# Fitting a minibinder around a tyrosine of argininosuccinate lyase

A tyrosine, set in a loop rich in acidic residues, was the landmark of this site on argininosuccinate lyase from Alphaproteobacteria. Facing it was a helical minibinder of 91 residues.

Target sequence: MAALVGLLFLATAAPSQAENRNVRIINETNSTMVEFYASNIGADIWEEDILGYDVMPAGDSLMIDIDDGTGYCLYDFKAVFSNGKVLIKERVDVCTISSYRYHE

Starting binder: NLLELFRELPEKDKLFNRRGRRMEDRMQRKFDRLPPRWNERLERKLERLIKQPDEETYRDVKKEVKRIFFEFERERDDDDDDDDDEDDDAD

A model of the two together, with the target as the first chain:
Amino acid sequence: MAALVGLLFLATAAPSQAENRNVRIINETNSTMVEFYASNIGADIWEEDILGYDVMPAGDSLMIDIDDGTGYCLYDFKAVFSNGKVLIKERVDVCTISSYRYHE
Amino acid sequence: NLLELFRELPEKDKLFNRRGRRMEDRMQRKFDRLPPRWNERLERKLERLIKQPDEETYRDVKKEVKRIFFEFERERDDDDDDDDDEDDDAD
Repeated sequence: MAALVGLLFLATAAPSQAENRNVRIINETNSTMVEFYASNIGADIWEEDILGYDVMPAGDSLMIDIDDGTGYCLYDFKAVFSNGKVLIKERVDVCTISSYRYHE
Repeated sequence: NLLELFRELPEKDKLFNRRGRRMEDRMQRKFDRLPPRWNERLERKLERLIKQPDEETYRDVKKEVKRIFFEFERERDDDDDDDDDEDDDAD
């Protein structure tokens, strides 16, 4: 029974395991989403493009687990589209929404 | 084989958790749908990253692979949008 390890995990209730950060990102625009970023509001950079090598065509959607292990609920989103548009939405509460929709 | 090359990519395992695994499944489905003419082009780009797995090469190859997928999807969309109709009209 390793008490020290247990104490570390008792640092609290909970790491956000009680909260769901899965968000369905929905591309209802007429353009392909070529990059998507979600970075917690405490970060100074956008981190990685979550789509990786993929793109999200018009009309498609993808369930993304936004969680980055930091316990934040507020994330900034950046979506880059094939027509050159870059859409930024700050302070999205990914612990309370189940989907986020981009539209024309 | 594109799927084997994709699985051999030397990615940093910061995506080893849930975010990275979901993208692999999606990519596998996309590779299964590509017409064969795209396979060789994609294989050359992925092989470049396998051969030189540094961060700059990763960013360059990522952009090129996304461009290939974008071109594939655009060809489907543009053909649908432009052709119709008209010719018009004229009837």

Every structure and outcome here was a computational prediction, plausible perhaps, but never measured.

At the start, binder helices 1, 2 and 4 surrounded target Y53, while basic side chains paired with target E48, D49, D54 and D60. At each step, a script mutated the best design so far, and only improvements were carried forward.

## Step 1: K30R

Binder K30, in helix 2, formed a salt bridge with target D54 and a hydrogen bond to the backbone of target V55. The prediction for K30R was that binding stayed put. Arginine made the same contacts, so either cation seemed to serve, and lysine remained.

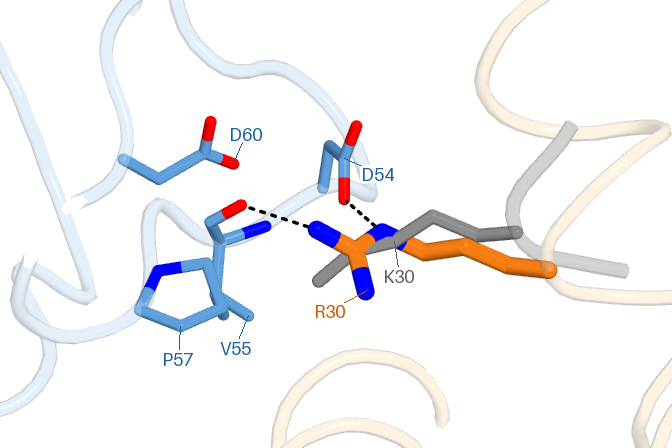
K30R, with the old side chain in gray, the new one in orange, and target D54, V55, P57 and D60 in blue. The close-ups each come from a single predicted structure, whose polar contacts are dashed; the text follows the consensus of the predictions, so the two can differ.

## Step 2: F70Y

Binder F70, in helix 4, rested against target T32 and S82. In a word, the computed effect of F70Y was neutral. Tyrosine touched only T32, its hydroxyl finding no evident partner, and it was not kept.

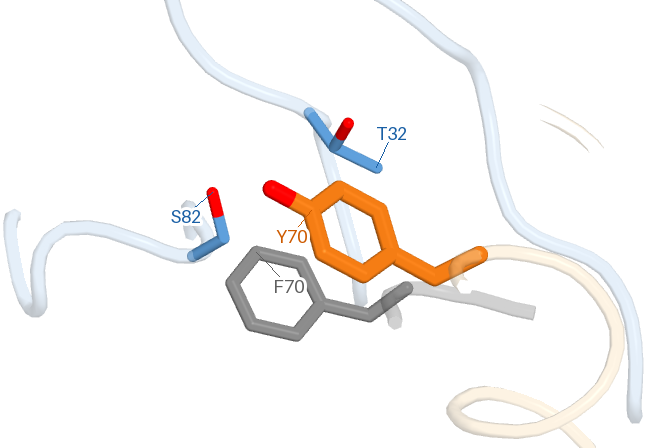
F70Y beside target T32 and S82.

## Step 3: L9H and R19E

Binder L9, in helix 1, leaned on target Y53, while loop residue R19 paired with target E48 and touched I50 and D65. The L9H/R19E variant behaved as a compromised binder in the prediction and was dropped. It could not be placed reliably. Glutamate may have been repelled by the acidic surface, though histidine could also have hurt.

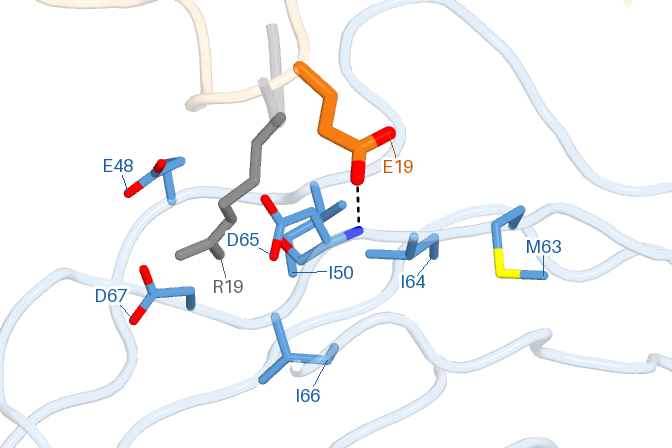
R19E near target E48, I50 and D65.

## Step 4: V65I and F70I

In binder helix 4, V65 contacted target Y53, and F70 met target T32 and S82. With both changed to isoleucine, predicted binding was greatly enhanced, and the pair was kept. I65 still lay against Y53, whereas I70 only grazed target T32 and V34. An extra carbon may have filled space beside the tyrosine, or losing the ring may have let the helix settle; the two were not separated.

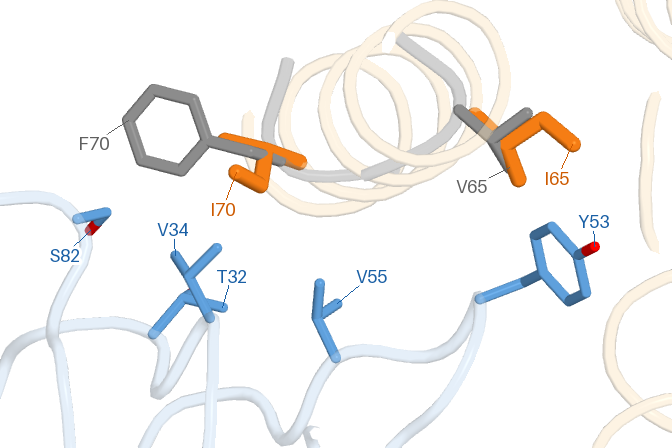
V65I and F70I with target T32, V34, Y53 and S82.

## Step 5: K62M

Binder K62, in helix 4, lay across target G52 and Y53. According to the structural model, K62M sharply decreased binding, so lysine stayed. No dependable pose emerged. Methionine is similarly long but uncharged, which suggested that the charge mattered, perhaps through target D49, its partner in the starting design.

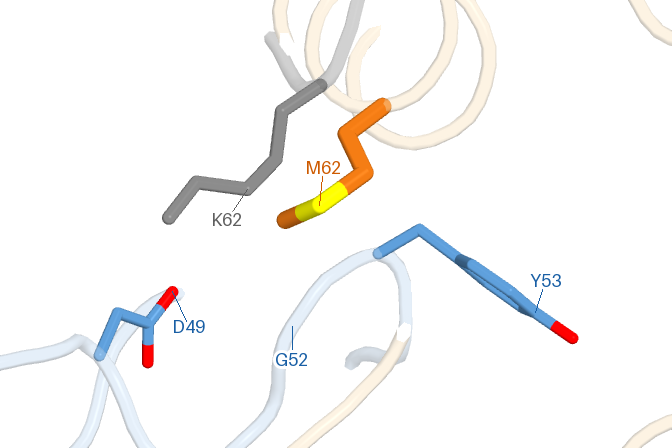
K62M beside target D49, G52 and Y53.

## Step 6: F6M

Binder F6, in helix 1, also touched target Y53. For F6M, computed binding held about level, and the mutation was left behind. Methionine made no persistent target contact, so the ring's contribution appeared dispensable.

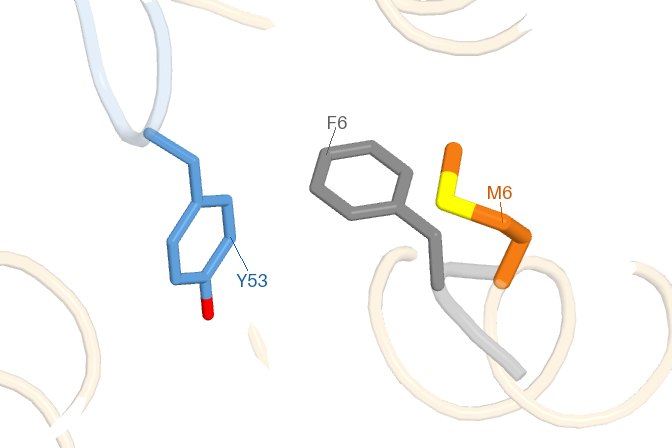
F6M near target Y53.

## Step 7: M27L and A90N

Binder M27, in helix 2, contacted target D54, while A90, in the tail, had no stable partner on the target. The predicted result of M27L with A90N was, in a word, better, and both were carried forward. L27 reached target Y53 as well as D54; binder R19 gained packing against target E48, and binder R22 engaged target D65. With N90 still unengaged, leucine was the likelier cause, though it was not tested alone.

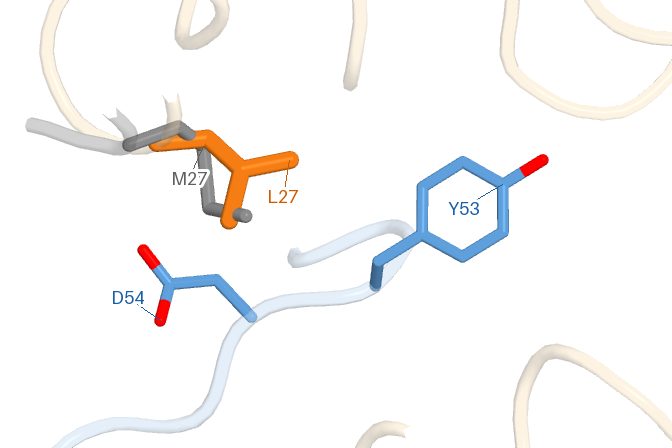
M27L beside target Y53 and D54.

## Step 8: L49E and I70H

Binder L49, in helix 3, brushed target Y53, and binder I70 skimmed target T32, V34 and S82. The L49E/I70H variant was modelled as a badly compromised binder and discarded. Its placement was uncertain, and such light contacts hardly explained the loss. Glutamate might have disturbed the binder's own packing.

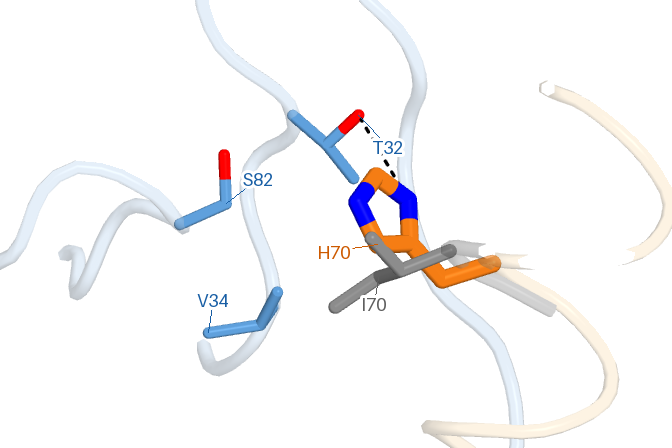
I70H near target T32, V34 and S82.

## Step 9: R18L and E73D

Binder loop residue R18 formed a salt bridge with target E48, and E73, in helix 4, rested on target P57. With R18L and E73D applied, predicted binding was reduced, and neither was kept. L18 only grazed E48, and D73 scarcely reached target V55 and P57. The lost charge, the shorter reach or both could have been responsible.

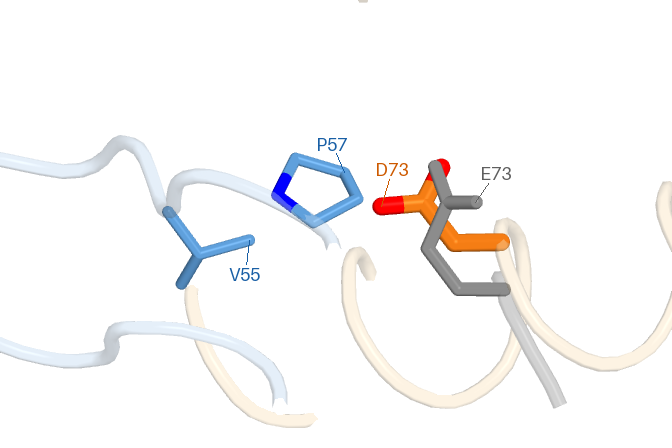
E73D beside target V55 and P57.

## Step 10: R26T and K66M

Binder R26, in helix 2, lay on target L62. Binder K66, in helix 4, paired with target D49 and hydrogen-bonded to the target backbone at V34, G52 and D54. According to the model, R26T with K66M greatly decreased binding, and the pair was rejected. No reliable pose was found. Methionine cannot replace an ammonium group among backbone carbonyls, a likely cost, although R26T may have contributed.

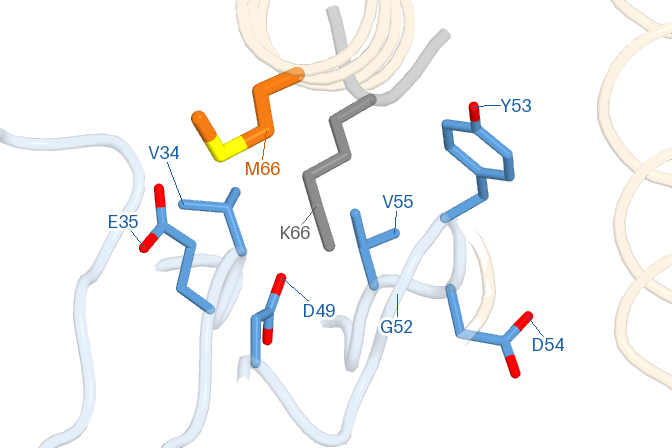
K66M among target V34, D49, G52 and D54.

## Step 11: R19K and K66R

Binder R19 by now paired with target E47 and E48 and bonded to the backbone of target A38 and I66; binder K66 held its backbone site. On R19K with K66R, predicted binding went far down, and both were dropped. The complex could not be modelled with confidence. Both charges were preserved, so shape or hydrogen-bond geometry probably mattered at one position at least.

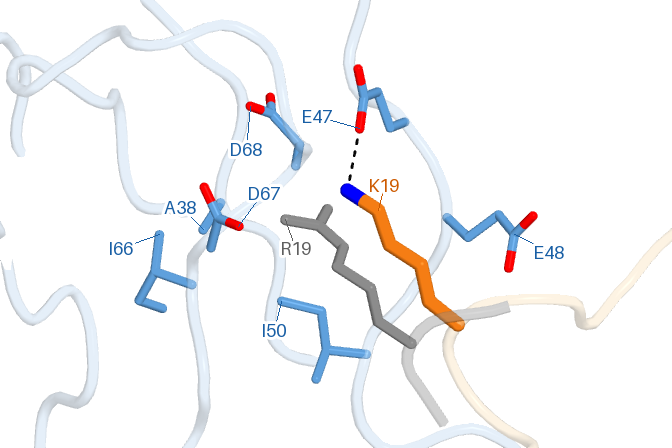
R19K among target A38, E47, E48 and I66.

## Step 12: R19F and R22N

Alongside R19 and its glutamate partners, binder loop residue R22 formed a salt bridge with target D65 and bonded to the backbone of target D65 and D67. Put briefly, R19F with R22N was predicted to be far worse, and it was set aside. F19 retained only packing on target I50, and binder N22 had no lasting contact. Losing both polar networks was the probable cost.

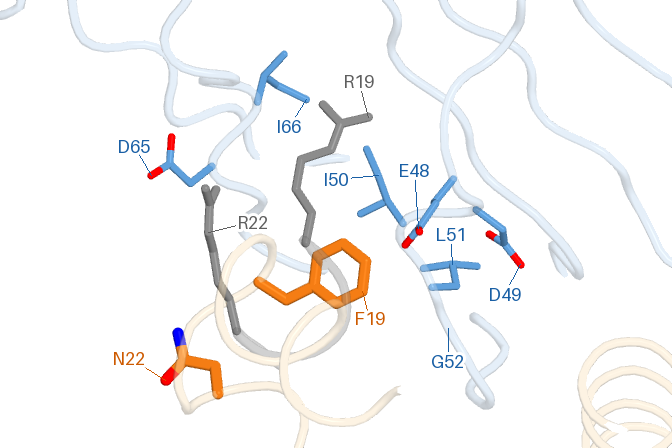
R19F and R22N with target E48, I50 and D65.

## Step 13: G20K and L27Q

Binder loop residue G20 lightly touched target I50, while L27 sat against target Y53 and D54. The G20K/L27Q variant behaved as a much poorer binder in the model and was not retained. K20 found no steady partner, Q27 lost Y53, and binder D13 lost its hydrogen bond to that tyrosine. The loop may have needed glycine's flexibility, or the ring a nonpolar neighbor.

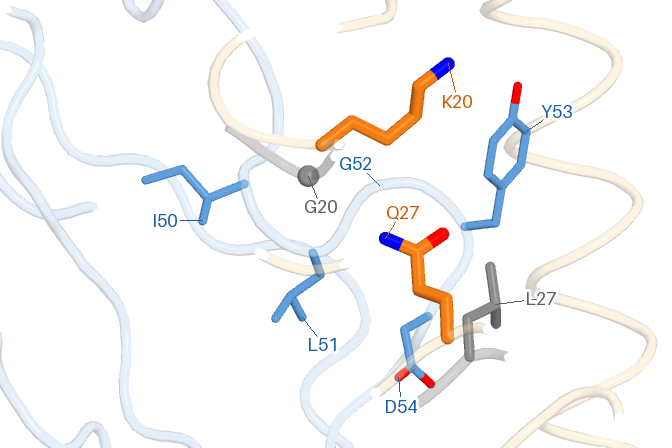
G20K and L27Q near target I50, Y53 and D54.

## Step 14: R19L and M23I

In the same binder loop, M23 covered target L51 and L62, while R19 held target E47 and E48. With R19L and M23I applied, expected binding was greatly reduced, and neither stayed. L19 touched only target I50, I23 only L62, and binder R22 lost contacts with target D65. Hydrophobic contact apparently could not replace arginine's bonds, though isoleucine may also have fitted poorly.

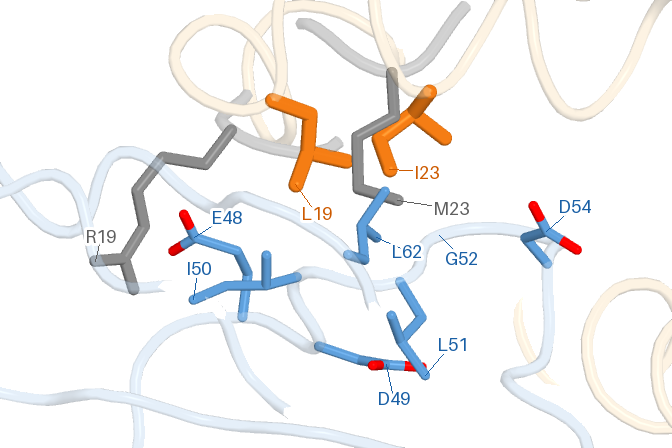
R19L and M23I with target E48, I50, L51 and L62.

## Step 15: P10I

Binder P10, in helix 1, had no consistent target contact. According to the structural model, P10I increased binding, and it joined the best design so far. Isoleucine only brushed target Y53, but the backbone of binder L9 now hydrogen-bonded to that residue. Binder D13 shifted its bond to the Y53 backbone and packed against target G52. Removing proline probably let the helix adjust around the tyrosine.

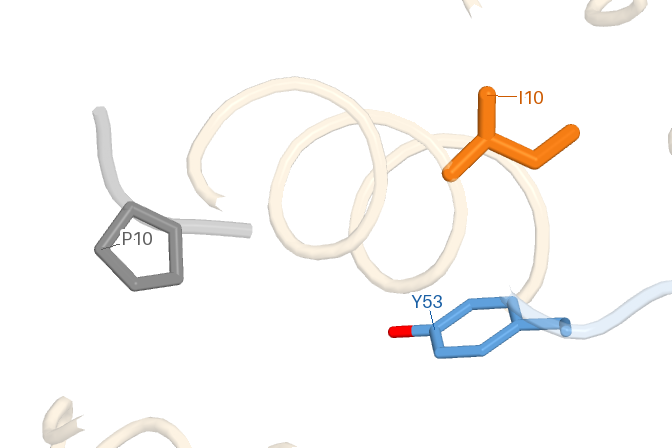
P10I near target Y53, with the old binder laid onto the new pose.

## Step 16: L9Q and R19L

Binder L9 now both packed against and bonded to target Y53, and R19 remained paired with target E47 and E48. For L9Q with R19L, computed binding fell steeply, and the pair was discarded. Q9 hardly reached Y53, binder D13 lost its hold there, and L19 merely lay against target I50 and I64. Either mutation could have accounted for the loss.

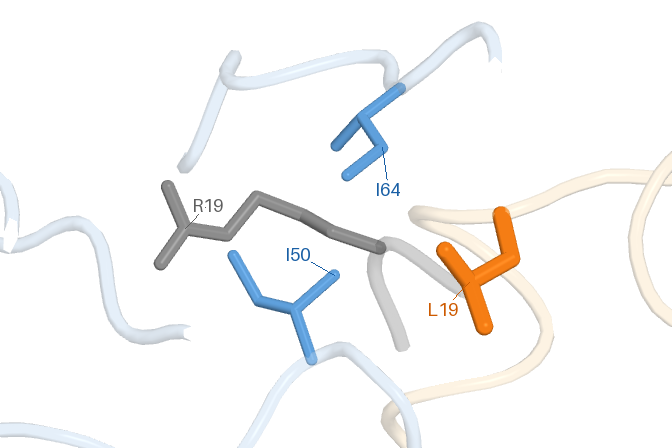
R19L beside target I50 and I64, with the old binder laid onto the new pose.

## Step 17: D13Y and K66M

Binder D13, in helix 1, sat against target G52 and Y53, while K66 tied target D49 to the nearby backbone. In short, D13Y with K66M was computed to be far worse and was rejected. No trustworthy pose resulted. This fitted a need for lysine at binder position 66, but a bulky tyrosine could also have crowded the target loop.

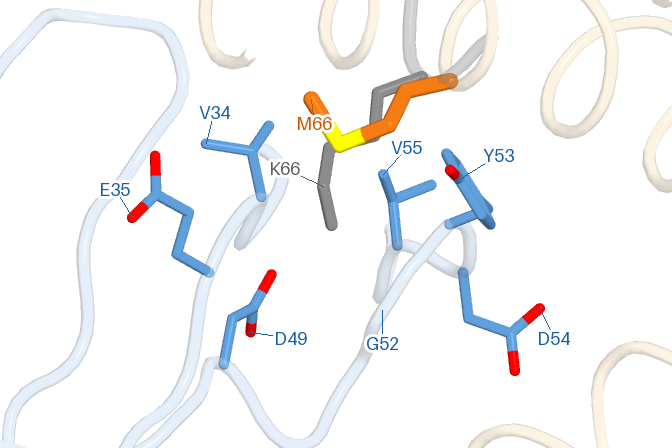
K66M with target V34, D49, G52 and D54.

## Step 18: N17W

Binder loop residue N17 touched target I50 and hydrogen-bonded to its backbone. Variant N17W was predicted to be a severely compromised binder, so asparagine stayed. Tryptophan kept that bond and spread over target L51, G52 and Y53, but the L9 and D13 contacts gained with P10I disappeared. Its bulk seemed to displace a better arrangement.

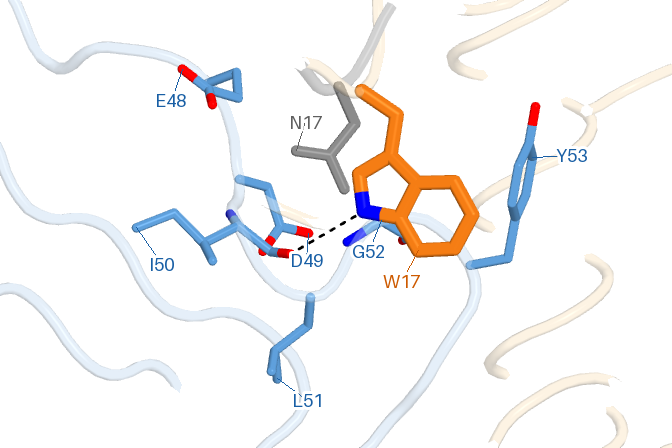
N17W beside target I50, L51, G52 and Y53.

## Step 19: N17D and Y58N

Binder N17 still held target I50, and Y58, in helix 4, leaned on target Y53. With N17D and Y58N applied, modelled binding was much reduced, and neither was kept. D17 sat near the like charge of target E48, N58 exchanged packing for a hydrogen bond to Y53, and the same L9 and D13 contacts vanished. Repulsion and lost aromatic packing were both plausible causes.

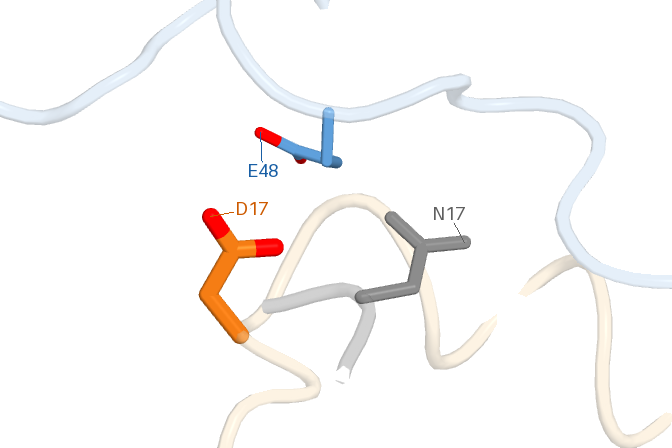
N17D near target E48, with the old binder laid onto the new pose.

## The design with P10I, M27L, V65I, F70I and A90N

The best design overall came from step 15. It had a confidently modelled interface and was predicted to bind far better than the start.

Final binder: NLLELFRELIEKDKLFNRRGRRMEDRLQRKFDRLPPRWNERLERKLERLIKQPDEETYRDVKKEIKRIFIEFERERDDDDDDDDDEDDDND

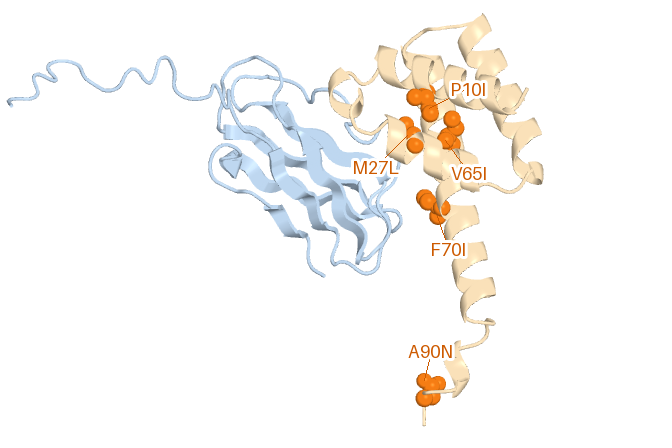
The final complex, with the target in pale blue, the binder in pale orange and the side chains that differ from the start as orange spheres.

## What this target wanted

The predictions favored enclosing target Y53 with nonpolar and aromatic side chains: binder L9, L27, F31, Y58, I65 and F69. They also preferred isoleucine to proline at binder position 10, apparently because L9 and D13 could then grip the target loop.

Around that center, they favored precisely placed positive charges: binder K62 and K66 at target D49, R19 at target E47 and E48, and R26 and K30 at target D54. Every replacement of R19 or K66 fared worse, although each came with a second mutation, whereas position 30 accepted either cation. A small, neutral N17 suited target I50, and binder M23 covered the hydrophobic patch at target I50, L51 and L62.

The predictions argued against removing the charge of binder K62 or adding bulk at position 17. Less directly, through paired mutations, they disfavored acidic residues facing target E48 and polar replacements for the side chains enclosing target Y53.